Student: What are the two sequences?

Tutor: The target, a translation elongation factor-like protein from Anaerolineaceae, is: MEGKKVGEVVHYYDRISVAVIDVRGALKIGDTVHFLGHGSDFQQSISSMQIENEPILQANLGDMIALKTIKPVKRGTTLYVITD

The starting design, a 94-residue minibinder, is: SEEIKRILARAFRKLHKKLKENPEESGEIEAEVKAFLKALKKNGLLNEDQAEALFEAVGAADEEFEDSLYYAIKLTNIPASKVEKLKKIAKEVE

The two are predicted to dock like this:
Amino acid sequence: MEGKKVGEVVHYYDRISVAVIDVRGALKIGDTVHFLGHGSDFQQSISSMQIENEPILQANLGDMIALKTIKPVKRGTTLYVITD
Amino acid sequence: SEEIKRILARAFRKLHKKLKENPEESGEIEAEVKAFLKALKKNGLLNEDQAEALFEAVGAADEEFEDSLYYAIKLTNIPASKVEKLKKIAKEVE
């Protein structure tokens, strides 16, 4: 795994495929993220992010964001940004 | 604002309690929840995803409800200037 830890899933809404993420490192639109743990092991690109219903291009330590996911994720799943 | 979040929390806790305590009337109570969310959307206070998150939270199992509601409310961004409009709509949950 070649990535920097950038967050953790704190809740998931099945109806809209949205993970709520506690952000622990820099994320931006266009990054590839790896969801790992609690039965998840998949990667996806970030095409949209929101803080309090506002679209954002970048998230940083301490933000709480909403992120659409291609697969369901459980609370506690870790996010890594993949470099290279 | 904290006042906005408190109003939302009170309303949706009441609706969740009604669902929990009245299983034979769940269809009618779910319609009440949908009507409340529709009024909020119609007045520009919520978008579709926010409304769906709150709907999911209201129907959550008891052990998941408070977390689901907490995060669904944090996803909203109702400005403080709309507090009186929110109060008026939320009065119908009474």

Student: Where do they meet?

Tutor: The target presents strands carrying V10, H11, Y13, V20 and M64, flanked by loops that include D14 to I16, Q50 to N53, and R75. The binder's helix 3 lies along the target's Y13, R15 and I16, while helix 4 covers the strands. All structures and binding outcomes here are computational estimates, and none has been measured. Each step makes swaps in the reference, the best design so far.

Student: What do S68E and A72L, written S68->E and A72->L, do in the binder's helix 4?

Tutor: They rank far worse, with no reliable bound structure predicted. The binder's S68 hydrogen-bonds to target H11, and both original residues make backbone hydrogen bonds to target Y13. Larger side chains may crowd this close approach.

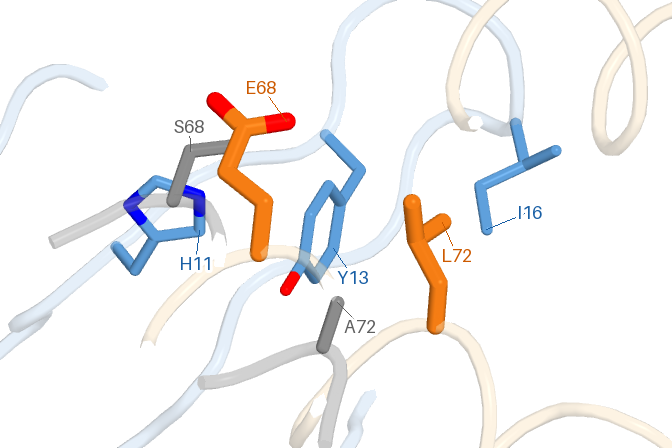
S68->E and A72->L near target H11, Y13 and I16, with old side chains gray, new ones orange and target residues blue. In every panel, a dashed line is a polar contact in that particular model; the text counts only contacts that most of the models share.

Student: What about E56->Q in helix 3 with N77->G in a loop?

Tutor: Predicted binding is greatly improved, and this becomes the reference. E56 puts a negative charge beside target D14, whereas neutral Q56 hydrogen-bonds to that side chain and still lies against target Y13. G77 gives up most of the contact with target E52. Relieving repulsion is a plausible cause, though neither swap is tested alone.

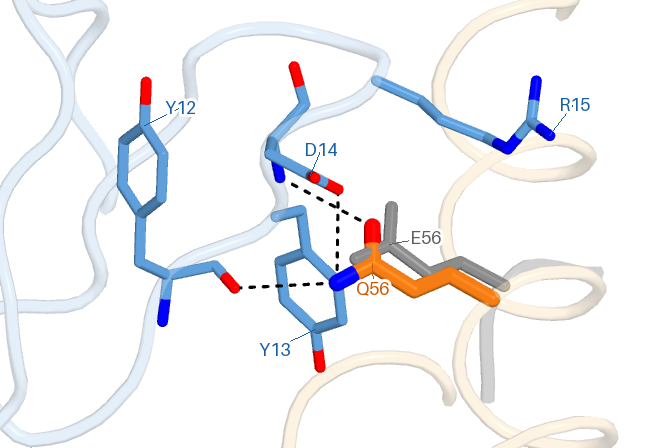
E56->Q beside target Y12, Y13, D14 and R15.

Student: Next, S68->D and L75->V?

Tutor: The pair scores far below the reference, and no dependable complex emerges. Aspartate brings charge to the serine's place beside target H11, while valine shortens a side chain resting on target Y13. Either could be responsible.

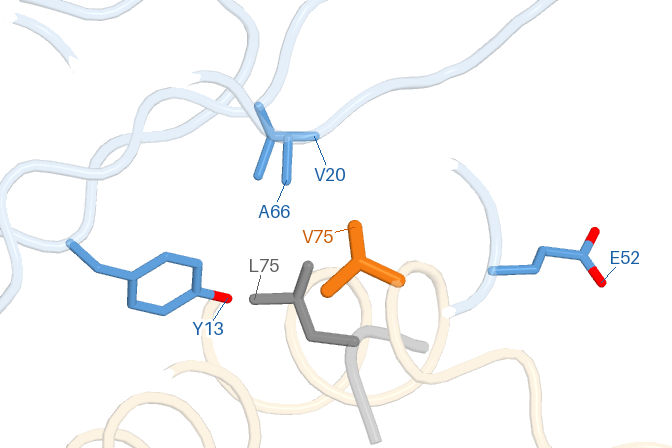
L75->V among target Y13, V20, E52 and A66.

Student: And S68->N by itself?

Tutor: It is strongly disfavored by the calculation, which cannot place the binder with confidence. Asparagine is neutral and can hydrogen-bond, so the spot by target H11 and Y13 probably needs serine's small size. That would also fit the glutamate and aspartate results.

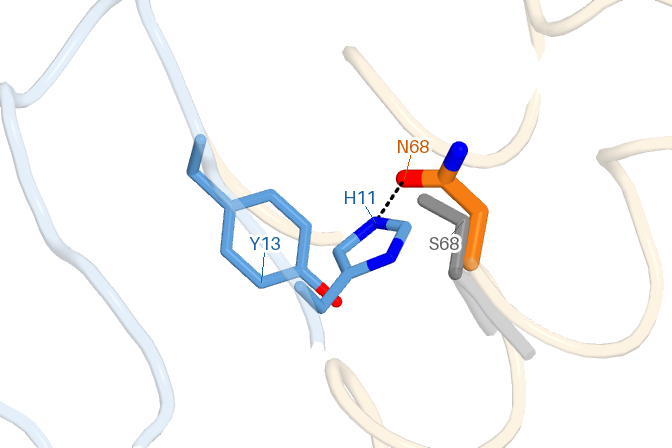
S68->N next to target H11 and Y13.

Student: How do E52->R and F55->Y fare in helix 3?

Tutor: They rank worse. R52 still touches target I16 but loses the salt bridge to target R15, bringing a like charge in its place. Y55 makes fuller contact with R15 than phenylalanine does, apparently without compensating.

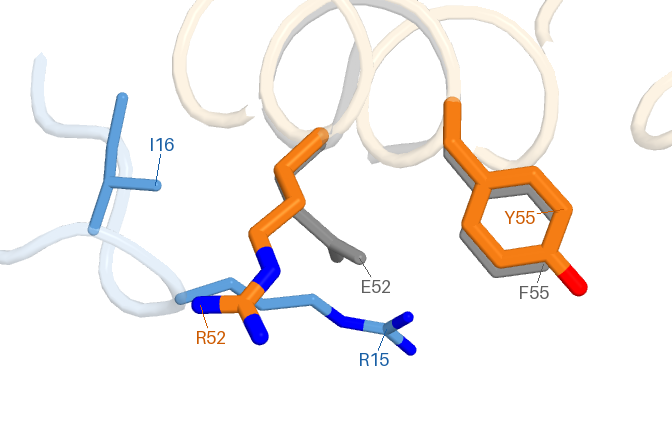
E52->R and F55->Y near target R15 and I16.

Student: What happens with L75->A?

Tutor: Predicted binding is reduced. Leucine reaches target Y13, while alanine only grazes target E52 and N53. The larger hydrophobic side chain probably fills space that a methyl group leaves empty.

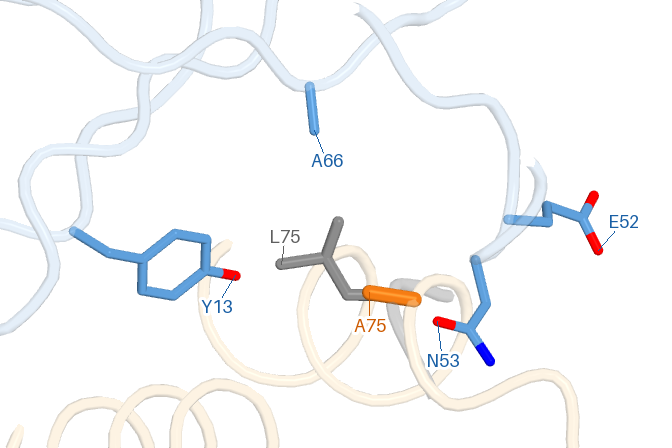
L75->A with target Y13, E52, N53 and A66.

Student: And Q50->T in helix 3?

Tutor: It ranks about level, so the reference stays. Threonine rests against target N53 instead of hydrogen-bonding to it. The binder's N47 and the L75 backbone gain bonds to N53, but L75 leaves target Y13, so gains and losses may cancel.

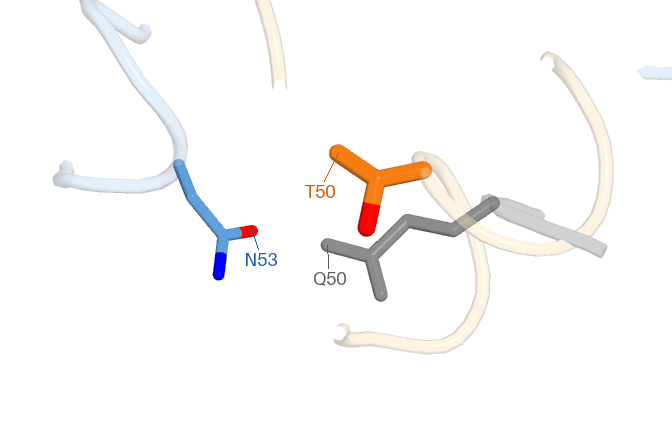
Q50->T beside target N53.

Student: What about Q56->R, S68->Y and K74->R together?

Tutor: They rank far worse, leaving the binding mode uncertain. K74 has little contact to lose, but the other swaps replace hydrogen-bonding partners of target D14 and H11. A bulky ring at the apparently cramped position 68 is one suspect.

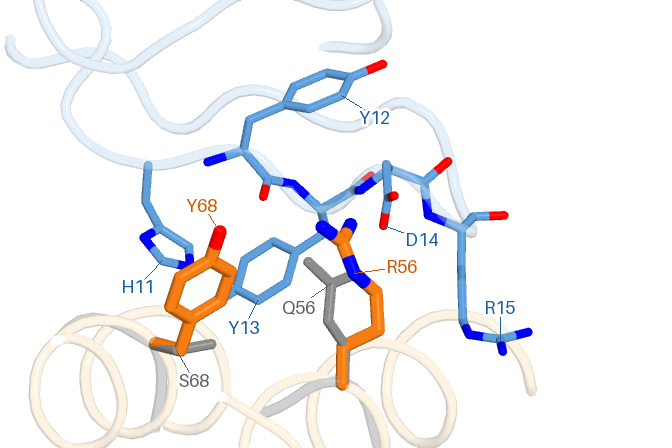
Q56->R and S68->Y laid onto the earlier design's pose, with target H11 and Y12 to R15.

Student: How about K5->R in helix 1 with L75->K?

Tutor: The calculation strongly disfavors them and finds no convincing complex. K5 has no lasting target contact, so suspicion falls on putting a charge where leucine meets target Y13.

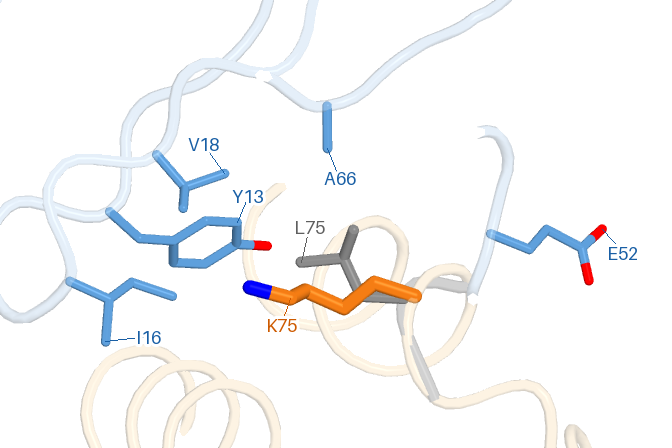
L75->K laid onto the earlier design's pose, among target Y13, I16, V18, E52 and A66.

Student: And Q56->V, Y71->S and T76->L?

Tutor: This variant scores far below the reference, without a trustworthy placement. Valine lacks glutamine's amide for bonding to target D14, and serine lacks the ring that covers target V10, H11, Y13, V20 and M64. T76 only brushes target N53. Their effects cannot be separated here.

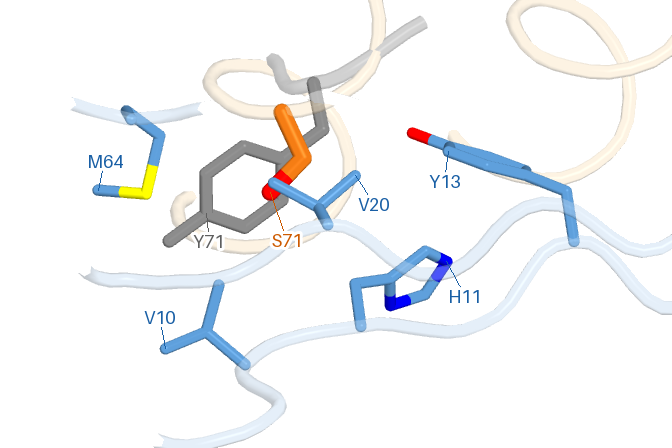
Y71->S facing target V10, H11, Y13, V20 and M64.

Student: What of D49->A, E52->K and Q56->S, all in helix 3?

Tutor: Predicted binding is greatly reduced, and the docking becomes unreliable. The swaps remove the acids paired with target K68 and R15 and shorten the side chain reaching target D14. Losing these polar links together may be too much.

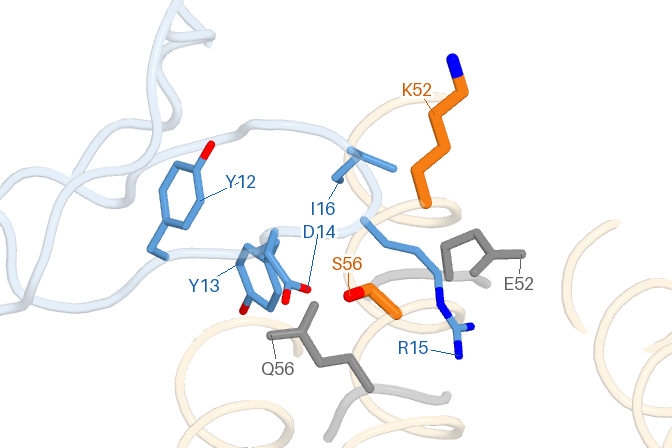
Q56->S and E52->K along target Y12 to I16.

Student: Then Q50->N, Q56->D and D67->E?

Tutor: The combination ranks worse. N50 keeps the hydrogen bond to target N53, E67 gains one to target H11 plus a salt bridge to target R75, and D56 pairs with target R15. However, D56 loses glutamine's contacts with target Y13 and D14, which may outweigh the new charge pairs.

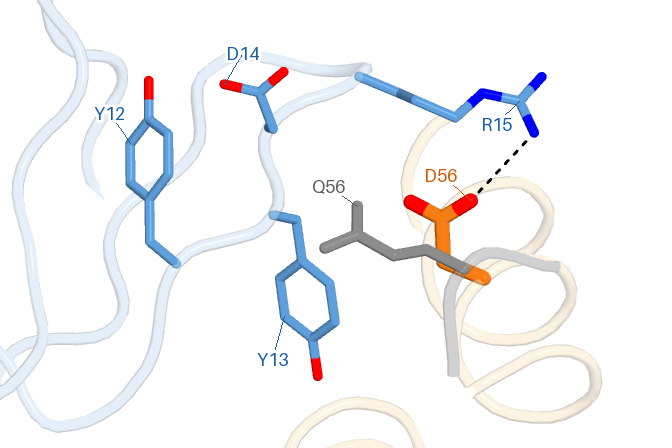
Q56->D beside target Y12, Y13, D14 and R15.

Student: What do K38->E, Q50->T and A53->M give?

Tutor: They score above the reference and replace it. E38, in helix 2, stays off the interface. T50 both touches and hydrogen-bonds to target N53, and M53 offers target Y13 a longer hydrophobic side chain. The binder's L45 and N47 gain hydrogen bonds to the target's Q50 to N53 loop, although binder E52 loses its salt bridge. Since Q50->T alone is neutral, methionine may be the contributor, but it is not isolated.

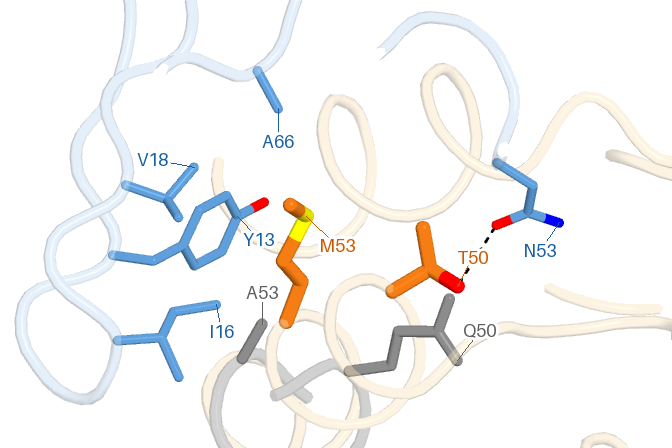
A53->M and Q50->T near target Y13, I16, V18, N53 and A66.

Student: Does R10->K in helix 1 matter?

Tutor: Predicted binding is essentially unchanged. Neither side chain makes steady contact with the target, and the charge is preserved.

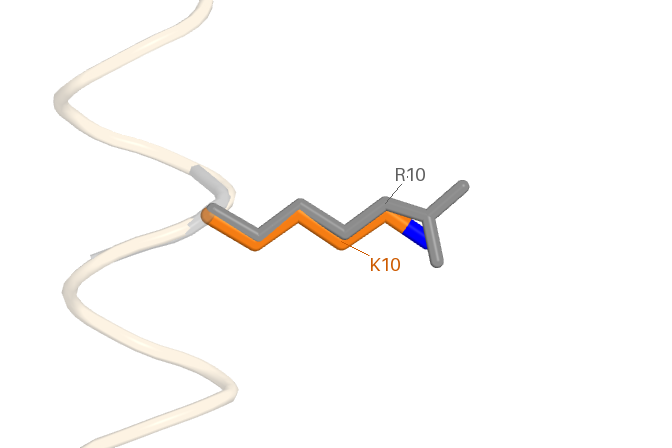
R10->K, with no target residue close enough to draw.

Student: What about Y71->G alone?

Tutor: It ranks far worse. Tyrosine covers target V10, H11, V20 and M64, while glycine merely skims target Y13. Hydrogen bonds from the binder's L45 and N47 also shift or disappear. The ring appears to anchor helix 4 on this largely hydrophobic patch, and glycine may also loosen the helix.

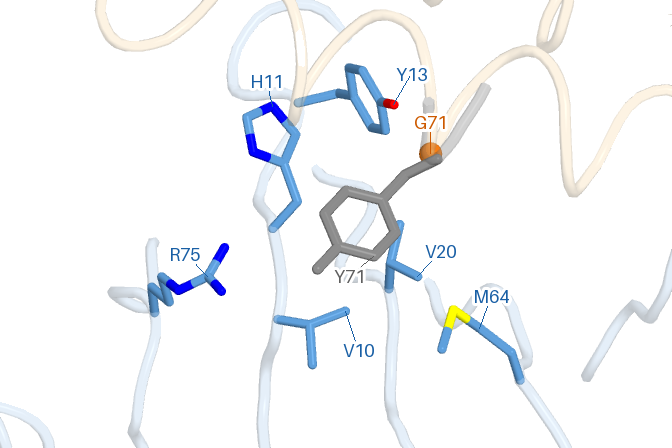
Y71->G with target V10, H11, Y13, V20, M64 and R75.

Student: And A9->S in helix 1?

Tutor: It scores level with the reference. Position 9 is away from the interface. The binder's S68 loses its bond to target H11 in this model, hinting that serine's size matters more than that bond.

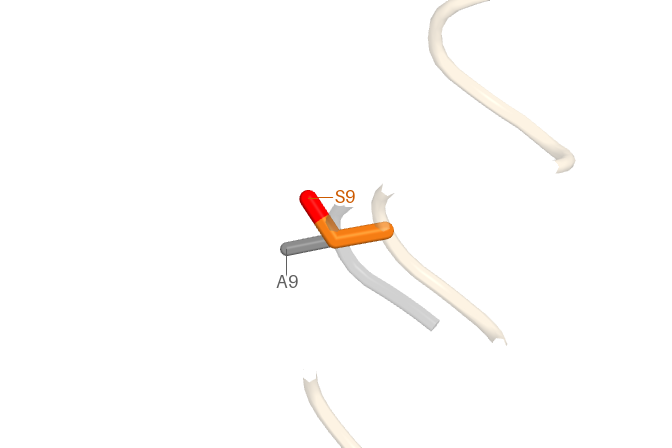
A9->S, with no target residue near enough to show.

Student: What if A9->S comes with D67->E and T76->A?

Tutor: The ranking hardly moves. E67 keeps the salt bridge to target R75 and also reaches target H11, but backbone bonds from the binder's positions 45 and 76 to target N53 disappear. The changes may offset each other.

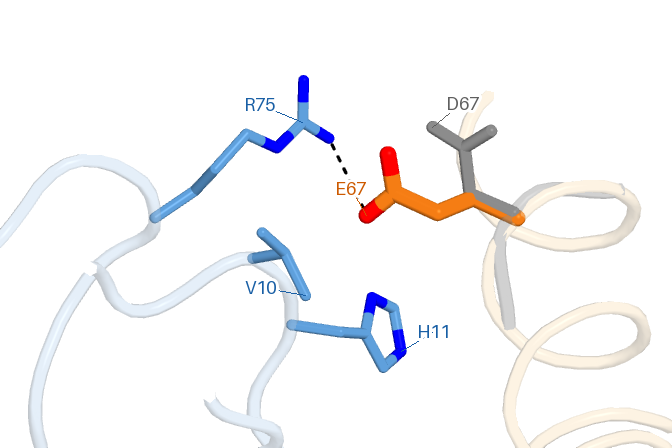
D67->E near target V10, H11 and R75.

Student: How does D49->L fare?

Tutor: It is favored by the calculation and becomes the reference. By now D49 hydrogen-bonds to target Q50 rather than pairing with target K68. Leucine lies against that glutamine instead, binder N47 gains a backbone bond to target N53, and binder L75 shifts from target A66 to M64. A nonpolar side chain may be easier to bury here than an unpaired charge.

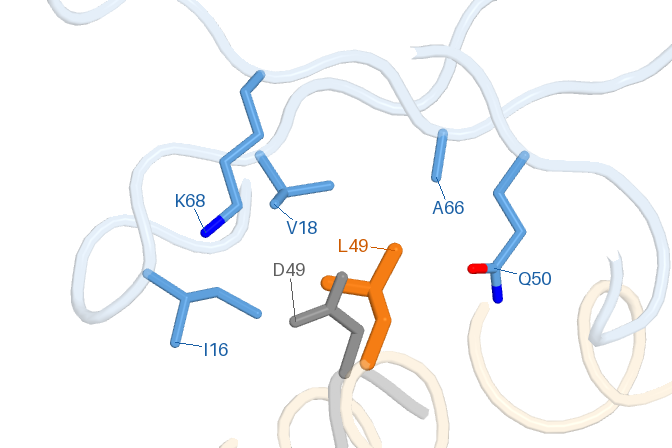
D49->L among target I16, V18, Q50, A66 and K68.

Student: And L46->M, L49->M and Q56->Y?

Tutor: Together they score far below the reference. Loop position 46 stays marginal, and M49 extends to target V18 and K68. Y56 still contacts target Y13, D14 and R15 but loses the bond to R15's backbone, while the binder's T50 and T76 lose contacts with target N53. Those losses may contribute, but they do not clearly explain so large a drop.

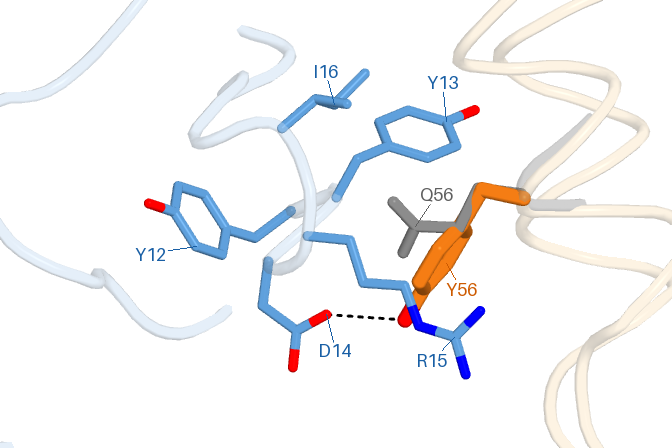
Q56->Y along target Y12 to I16.

Student: Which design comes out best overall?

Tutor: The one carrying K38->E, D49->L, Q50->T, A53->M, E56->Q and N77->G. It ranks far better than the start, with a confidently predicted interface: SEEIKRILARAFRKLHKKLKENPEESGEIEAEVKAFLEALKKNGLLNELTAEMLFQAVGAADEEFEDSLYYAIKLTGIPASKVEKLKKIAKEVE

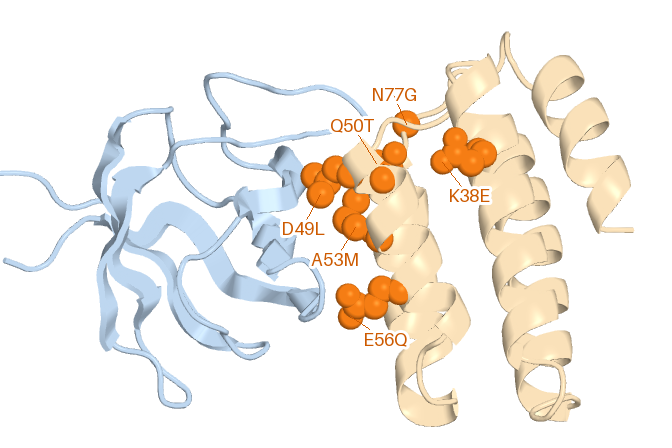
The final complex, with the target pale blue, the binder pale orange and side chains that differ from the start as orange spheres.

Student: So what does this target want from a binder?

Tutor: On helix 4, the predictions favor an aromatic ring at 71 over target V10, V20 and M64, a small serine at 68 beside target H11 and Y13, and a sizeable hydrophobic residue such as leucine at 75. Either acid at 67 can pair with target R75.

On helix 3, they favor leucine over aspartate at 49. With evidence only from combined swaps, they also favor neutral glutamine at 56 by target D14, methionine at 53 against target Y13, and threonine at 50, which joins the binder's N47 in bonding to target N53.

They argue against enlarging 68 or trimming 71 or 75 and, less certainly, against an acid at 56 or a positive charge at 52 or 75.